Designing a minibinder against a cyclic phosphodiesterase-like protein

The target is a cyclic phosphodiesterase-like protein from Entotheonella, or possibly one domain of it. Its site combines loops with neighbouring strands, and is approached by a 64-residue minibinder with two contacting helices and a C-terminal tail.

Target sequence: MKYFFWLLPIEAQRAYYQNLIDQFARTYSGPVFVPHITVYSGTFASDLSPERILAQATSHLSPYTLQVDRLRYTELLTKSFFVQLHPSHLLQNFSETLRAQALPPANYQLDPHLSLLYQHLPEADKQHLAISIQLHGPHITFDEISVITSPIPTRSPGDVAQWQEVYRQKLSTLS

Starting binder: NLTNEELFMILEKDFLELMAKLKKSGIINDEQVKESKKAFYAIAKIVFTELDKLQGNKPEYDDP

Predicted structure:
């Protein structure tokens, strides 16, 4: 099974970035999706549930706080316009414990970013967005894991509609 | 070209279909299916770990 392991922002920050995502989806005819960062993506034995993968990856999951770098953009659909976050050793360790259970163990390159749009736009439009959009402060705190599957690769904005959440887990504040 | 992940998913599907067919035919029991699965995933881990080292492969698509 192909799984995407996401971290979701805390409620107030999730609502803020969801509003931006919804606005961009309307303005640029793109998809609506949940604000997230991807920790790991890979394939797993079909009898290995997301719940068991997470239980083996960590015994004590606490919320993650990442520093915001800047708004960035590329020509890649899956990195069209996004909030770049600084690397985190704790997040890298989590990613590696997920990779250790994958089959095959893919060389996933962890680059923490929170996408705001999955749509192709002219570079000039993305440049103007980058100077006009306000971020929700210098950090984002993540308190929930969501596990996603898709029957197809994401090659167009419309393919986002195929994403299905198959598991969700709140991170403990008592770790 | 198939990625190692796509190849694994095809092999796993074919293996599980074979196990179901053999069990339905009465050729193997539940314990034999369980042991065969252990062997399959152990061999697959070895093969795809060595393939990944030799190829240096990454997922074909950026993750959303």
């Amino acid at each position: 099974m192909k799984y995407f392991f996401w971290l979701l922002p805390i409620e107030a920050q999730r609502a803020y970035y969801q509003n931006l995502i919804d606005q961009f989806a309307r303005t640029y005819s793109g998809p609506v999706f949940v604000p997230h960062i991807t920790v790991y993506s890979g394939t797993f034995a079909s009898d290995l549930s997301p719940e068991r993968i997470l239980a083996q990856a960590t015994s004590h999951l606490s919320p993650y706080t990442l520093q915001v770098d800047r708004l960035r953009y590329t020509e890649l659909l899956t990195k069209s316009f996004f909030v770049q976050l600084h690397p985190s050793h704790l997040l890298q360790n989590f990613s590696e414990t997920l990779r250790a259970q994958a089959l095959p163990p893919a060389n996933y390159q962890l680059d923490p970013h929170l996408s705001l749009l999955y749509q192709h736009l002219p570079e000039a439009d993305k440049q103007h967005l980058a100077i006009s959009i306000q971020l929700h402060g210098p950090h984002i705190t993540f308190d929930e894991i969501s596990v996603i599957t898709s029957p197809i690769p994401t090659r167009s904005p419309g393919d986002v509609a195929q994403w299905q959440e198959v598991y969700r887990q709140k991170l403990s504040t008592l770790s | 070209n198939l990625t190692n992940e796509e190849l694994f998913m095809i092999l796993e599907k074919d293996f599980l279909e074979l196990m179901a067919k053999l069990k339905k035919s009465g050729i193997i029991n539940d314990e034999q299916v369980k042991e065969s699965k252990k062997a399959f995933y152990a061999i697959a881990k070895i093969v795809f770990t060595e393939l990944d080292k030799l190829q240096g492969n990454k997922p074909e698509y950026d993750d959303p």

All structures here are models, and every effect on binding is predicted by scoring them rather than measured. Each step alters the incumbent, the best design so far. Changes are always to the binder, while three-letter residue names denote the target unless marked otherwise.

1. Tyrosine 41 to lysine and lysine 45 to arginine alter the second helix, and proline 64 to leucine the tail's tip. The tyrosine lies against Ala45 and Leu103, the lysine against Leu103 with a hydrogen bond to Ala100's backbone, and the proline against Phe4 and Trp163. The variant outperforms the start in silico and becomes the incumbent. Lysine 41 adds a salt bridge to Asp47, arginine bonds to Ala102's backbone, and leucine also reaches Thr154. Charge pairing and fuller hydrophobic packing may both contribute.

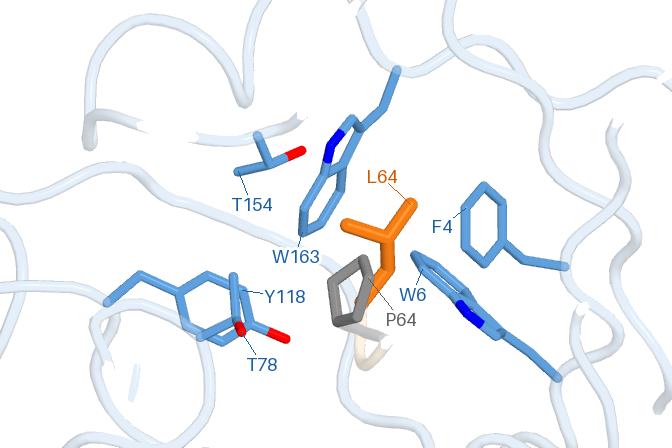
Proline 64 (old side chain, gray) to leucine (new, orange), with target residues in blue, including Phe4, Thr154 and Trp163. Throughout, dashed lines are the polar contacts of just the one model drawn; a bond that most other predictions lack is treated as absent in the text.

2. Lysine 37, which only grazes Asp47 from the second helix, becomes tyrosine, and leucine 64, against Phe4, Thr154 and Trp163, becomes isoleucine. This pair is superior by the score, and both are carried forward. Tyrosine rests on Asp47 and hydrogen-bonds to Ser46's backbone, while isoleucine adds Trp6 and Thr78. Either could explain the gain.

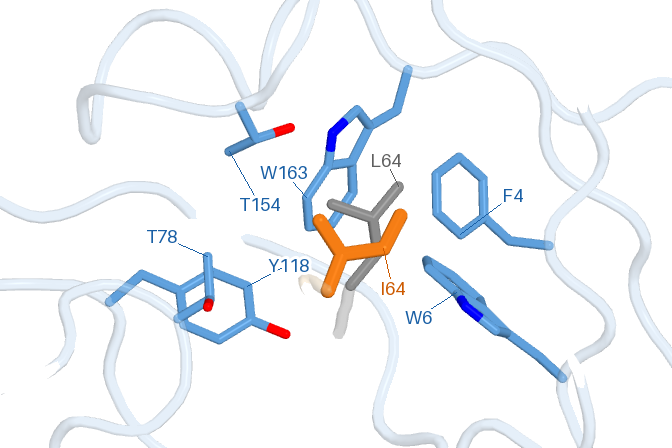
Leucine 64 to isoleucine, among Phe4, Trp6, Thr78 and Trp163.

3. Glutamate 12 to lysine replaces a first-helix residue that hydrogen-bonds to Ser46's side chain and backbone, and proline 59 to arginine a tail residue that brushes Asn107 and Gln109. The design underperforms severely in silico and is discarded. It cannot be placed reliably on the target. Loss of glutamate's hydrogen-bond acceptors or of proline's rigidity might be responsible.

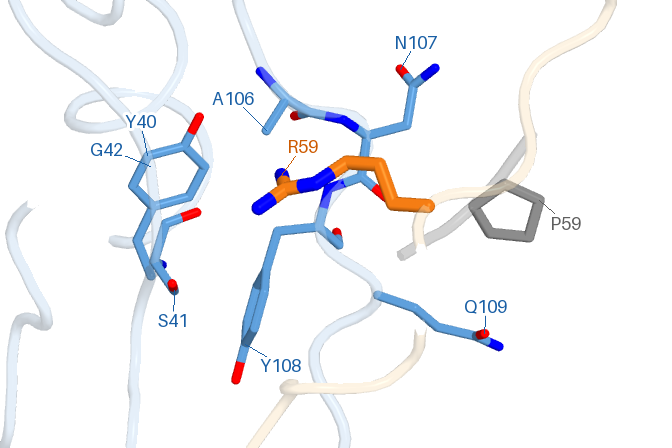
Proline 59 to arginine, with the variant overlaid on the earlier pose near Asn107, Tyr108 and Gln109.

4. The changes are phenylalanine 8 to tryptophan, phenylalanine 48 to tyrosine and threonine 49 to leucine. From the first helix, position 8 covers Thr43, Ala45, Leu103 and Pro104; from the second, 48 meets Pro104 and 49 skims Pro105. By the score the result is inferior, so the incumbent stands. Both new rings keep their partners, tryptophan bonds to Leu103's backbone, and leucine meets Pro105. However, the binder's Glu5 loses its salt bridge to Lys2 and its Arg45 leaves Leu103, suggesting that added bulk unsettles the neighbours.

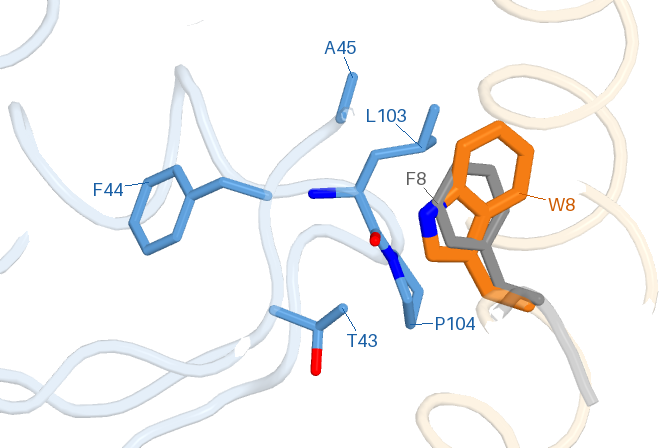
Phenylalanine 8 to tryptophan, beside Thr43, Ala45, Leu103 and Pro104.

5. Arginine 45, which lies on Leu103 and bonds to Ala102's backbone, becomes histidine. In the tail, asparagine 57 becomes glutamate and proline 59 isoleucine; both lightly touch Asn107. The incumbent outperforms this variant in silico. Histidine retains Leu103 but seems too short for the hydrogen bond, glutamate only grazes Gln109, and isoleucine finds no stable partner. The binder's Glu60 also loses its backbone pairing with Asn107, so helix and tail may share the cost.

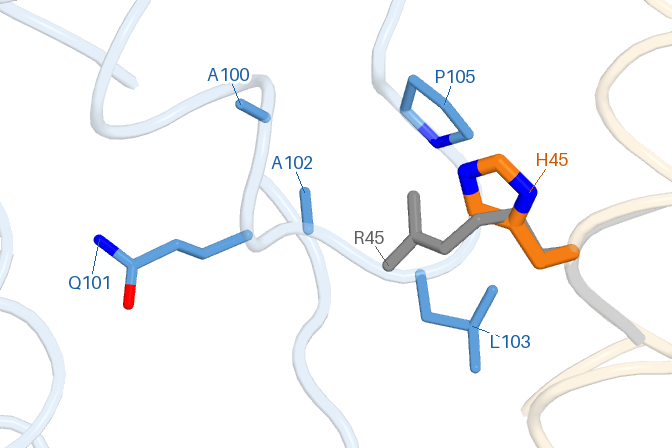
Arginine 45 to histidine, near Ala100, Ala102 and Leu103.

6. Glutamate 5 to leucine replaces a first-helix residue that forms a salt bridge with Lys2 and hydrogen bonds with Thr43. Tyrosine 61 to leucine replaces a tail residue that barely meets Tyr108. The score is essentially unchanged, and neither is kept. Leucine 5 lies against Thr43, Pro104 and Ala106, while leucine 61 has no lasting contact. Nonpolar packing may compensate for the lost polar bonds.

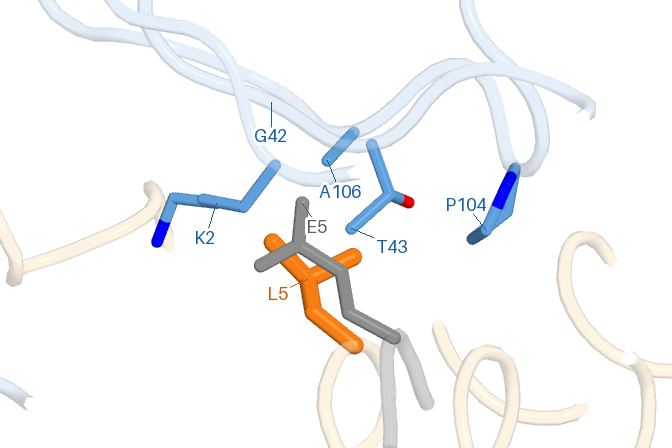
Glutamate 5 to leucine, with Lys2, Thr43, Pro104 and Ala106.

7. Alanine 44, against Leu103 in the second helix, becomes phenylalanine, and lysine 58, whose backbone bonds to Asn107, becomes asparagine. The outcome is far inferior by the score. Despite its size, phenylalanine scarcely touches Leu103, and asparagine makes no steady contact. The binder's Phe8 also leaves Thr43. The ring probably does not fit where a methyl group did, although the tail change may contribute.

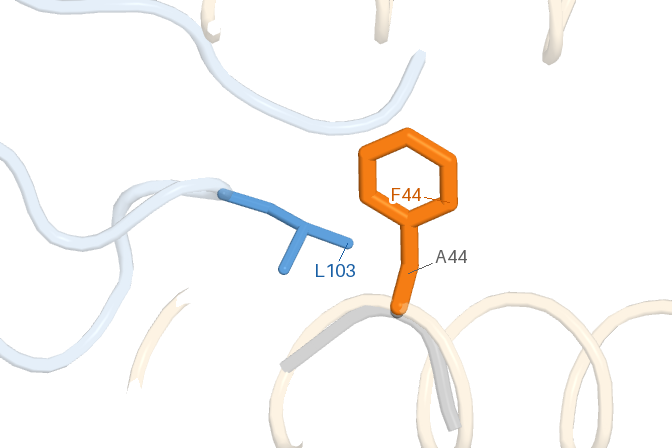
Alanine 44 to phenylalanine, next to Leu103.

8. Phenylalanine 8 to tryptophan, over Thr43, Ala45, Leu103 and Pro104, is now paired with isoleucine 64 to serine, in the cluster around Phe4, Trp6 and Trp163. The combination underperforms in silico. Tryptophan loses Thr43, and serine holds no target residue consistently. A small polar side chain presumably cannot anchor the tail among aromatic rings, but the two effects are not separated.

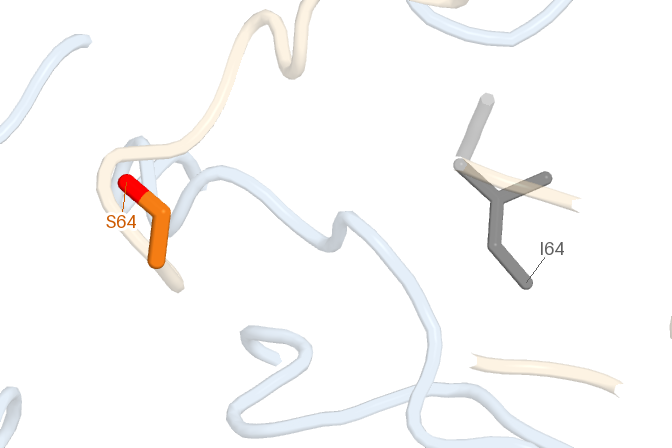
Isoleucine 64 to serine, with the old binder overlaid on the new pose and no target residue close enough to draw.

9. Glutamate 5 to tyrosine, asparagine 57 to tyrosine and aspartate 63 to serine come together. The glutamate engages Lys2, Thr43 and Pro104, the asparagine grazes Asn107, and the aspartate touches Phe4 and bonds through its backbone to Thr78. Scoring finds the variant inferior. Tyrosine 5 meets only Lys2, tyrosine 57 meets Tyr108 and Gln109, and serine meets Thr78 and His113. The binder shifts and its Phe8 leaves Ala45 and Pro104, so the new tail contacts may come at the first helix's expense.

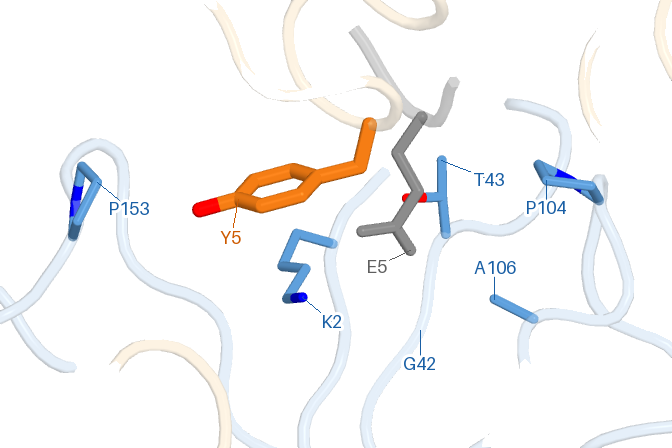
Glutamate 5 to tyrosine, near Lys2, Thr43 and Pro104.

10. Aspartate 63, touching Phe4 and backbone-bonded to Thr78, becomes threonine. The variant is level with the incumbent in silico and is not adopted. Threonine only brushes Thr38 and Thr78, while the backbone of the binder's Asn57 gains a bond to Asn107. The negative charge at 63 appears dispensable.

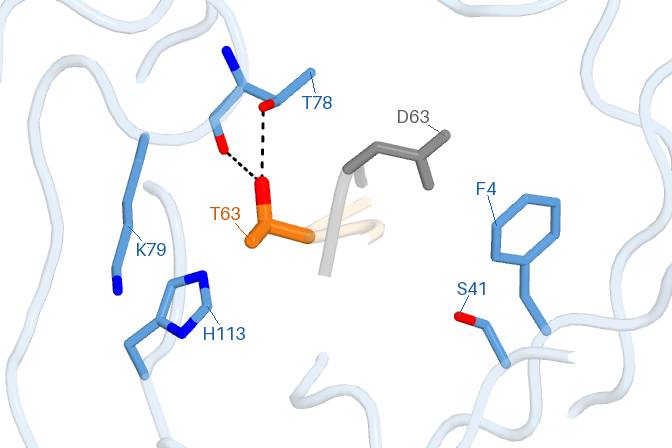
Aspartate 63 to threonine, near Phe4, Thr78 and His113.

11. Tyrosine 37 to tryptophan replaces the ring that rests on Asp47 and bonds to Ser46's backbone. This single change underperforms in silico. Tryptophan touches Ala45 and bonds to Asp47 instead, while the binder's Glu12 and Lys41 both lose Ala45. The larger ring seems to displace its neighbours while giving up the bond to Ser46.

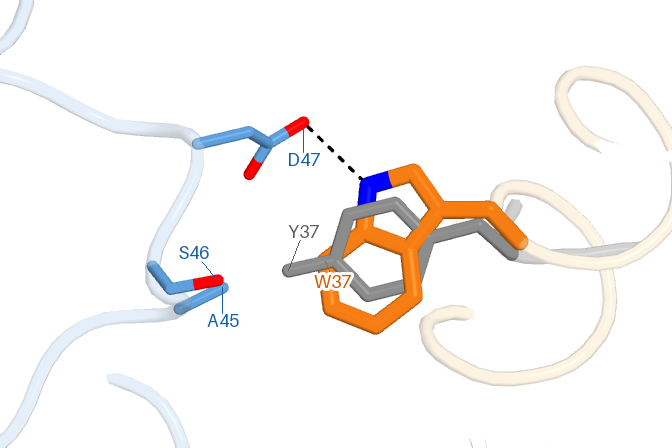
Tyrosine 37 to tryptophan, beside Ala45, Ser46 and Asp47.

12. Aspartate 52, a second-helix residue hydrogen-bonded to Asn107, becomes leucine. The design is superior by the score and takes over as incumbent. Leucine settles against Ala106, the binder's Phe48 extends to Pro105, and its Asn57 bonds to Asn107 through the backbone. A hydrophobic side chain plausibly suits this proline- and alanine-rich stretch better than a charge that is costly to remove from water.

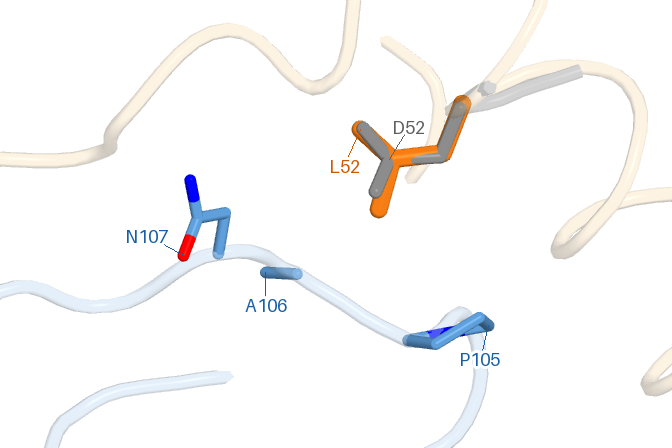
Aspartate 52 to leucine, alongside Pro105, Ala106 and Asn107.

13. Isoleucine 64 to leucine revisits the contact with Phe4, Trp6, Thr78 and Trp163. The two are comparable by the score, and isoleucine stays. Leucine trades Trp6 for Thr154 and keeps the other packing partners. Either isomer apparently serves, which points to tyrosine 37 as the likelier source of the gain in step 2.

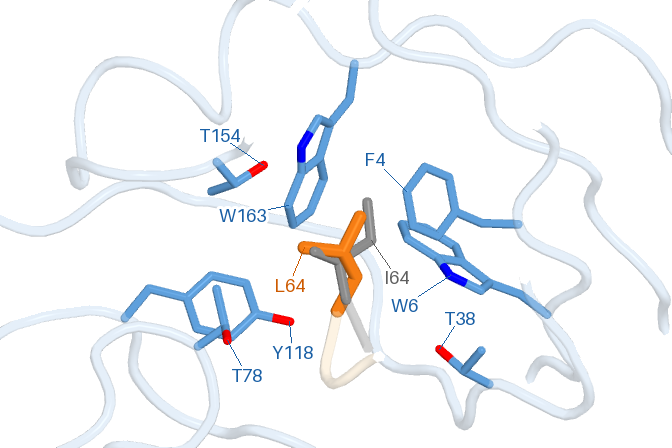
Isoleucine 64 to leucine, among Phe4, Trp6, Thr154 and Trp163.

14. Glutamate 5, bonded to Lys2 and Thr43, becomes tyrosine, and glutamate 60, whose backbone pairs with Asn107 and Gln109, becomes arginine. In silico, the pair underperforms. Tyrosine lies on Thr43, Pro104 and Ala106 without the polar bonds, while arginine preserves the backbone pairing and adds Ser41 and Tyr108. The contacts offer no clear explanation, since leucine 5 gave up the same bonds in step 6 without a net penalty.

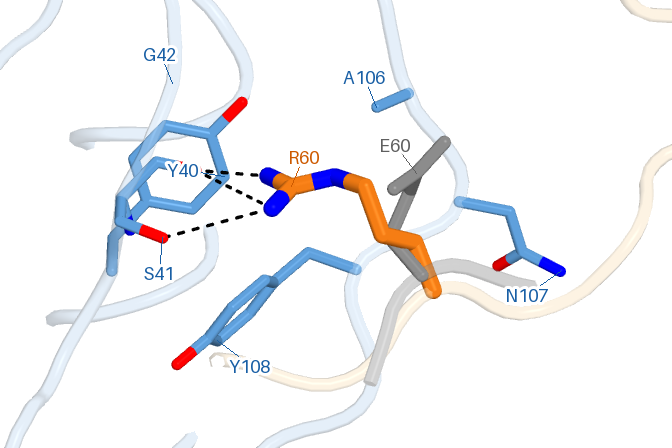
Glutamate 60 to arginine, near Ser41, Asn107 and Tyr108.

15. Lysine 41 to tyrosine restores the starting residue where the lysine spans Ala45 and Leu103 and pairs with Asp47. Aspartate 62 to serine alters a tail position that skims Ser41, Thr78 and Tyr108. The result is inferior by the score. Serine meets Thr38 and Tyr108, and tyrosine retains Ala45 and Leu103. The salt bridge disappears, however, and the binder's Tyr37 loses Ser46 and Asp47, making the weakened hold on that loop a likely cause.

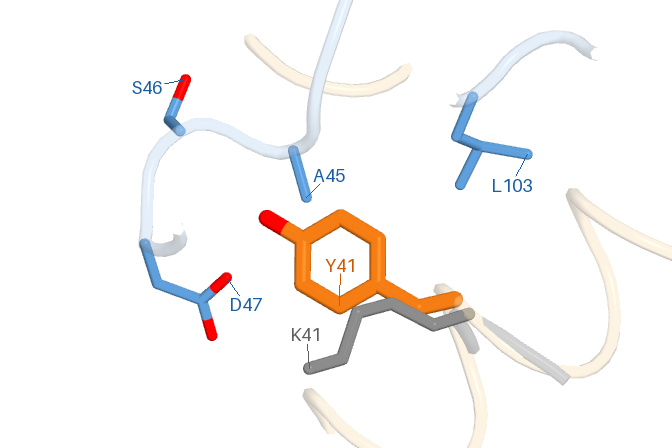
Lysine 41 to tyrosine, with Ala45, Asp47 and Leu103.

16. Tyrosine 37, engaged with Ser46 and Asp47, reverts to lysine, and tyrosine 61, now against Gln109, becomes proline. The incumbent remains superior by the score. Neither new residue keeps a steady contact, and the binder's Glu60 loses its backbone bond to Gln109. A flexible lysine seems a poor substitute for the ring, and proline may distort the tail.

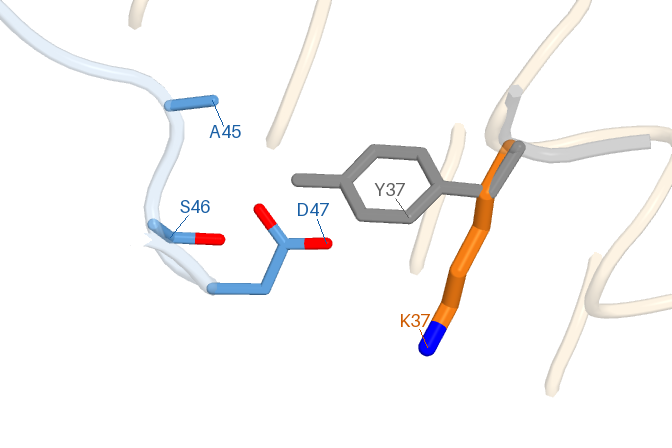
Tyrosine 37 to lysine, near Ala45, Ser46 and Asp47.

17. Tyrosine 37 to serine, phenylalanine 48 to histidine and tyrosine 61 to glutamate replace rings that contact, respectively, Ser46 and Asp47, Pro104 and Pro105, and Gln109. The variant underperforms by a wide margin in silico. No trustworthy bound arrangement emerges. Losing nonpolar surface at three places at once is a plausible cause, though no single change can be blamed.

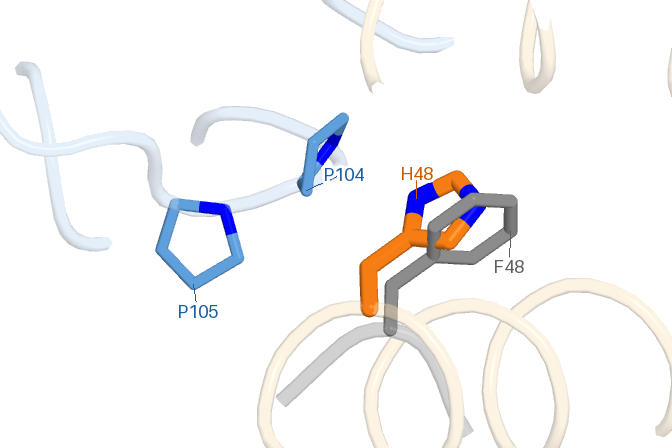
Phenylalanine 48 to histidine, beside Pro104 and Pro105.

The best design overall is that of step 12, which is far superior to the start by the score and has a confidently predicted interface. It differs from the start by tyrosine 37, lysine 41, arginine 45, leucine 52 and isoleucine 64.

Final binder: NLTNEELFMILEKDFLELMAKLKKSGIINDEQVKESYKAFKAIARIVFTELLKLQGNKPEYDDI

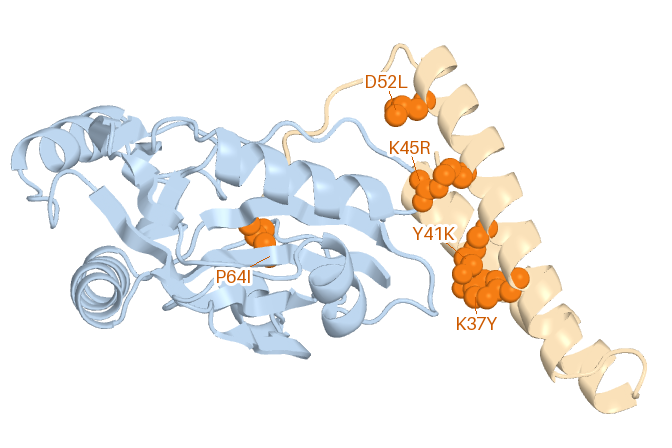
The final complex, with the target pale blue, the binder pale orange and side chains that differ from the start as orange spheres.

The predictions favor a binder that covers the target's nonpolar loop from Leu103 to Ala106, using phenylalanines at 8 and 48, a small alanine at 44 and leucine at 52. At the loop from Ala45 to Asp47 they favor polar partners: glutamate 12 and tyrosine 37 for Ser46, and lysine 41 for Asp47. Arginine 45 supplies the reach to Ala102's backbone. The tail is modelled as pairing its backbone with Asn107 and Gln109, then placing isoleucine or leucine 64 against Phe4 and Trp163. Positions 5 and 63 appear more tolerant, accepting leucine and threonine respectively.

The predictions disfavor aspartate at 52 and tryptophan at 37, each compared in isolation. On weaker evidence from combined changes, they also argue against larger rings at 8 and 44, tyrosine at 5 or 41, lysine at 12, replacing proline 59, and a small polar residue at 64.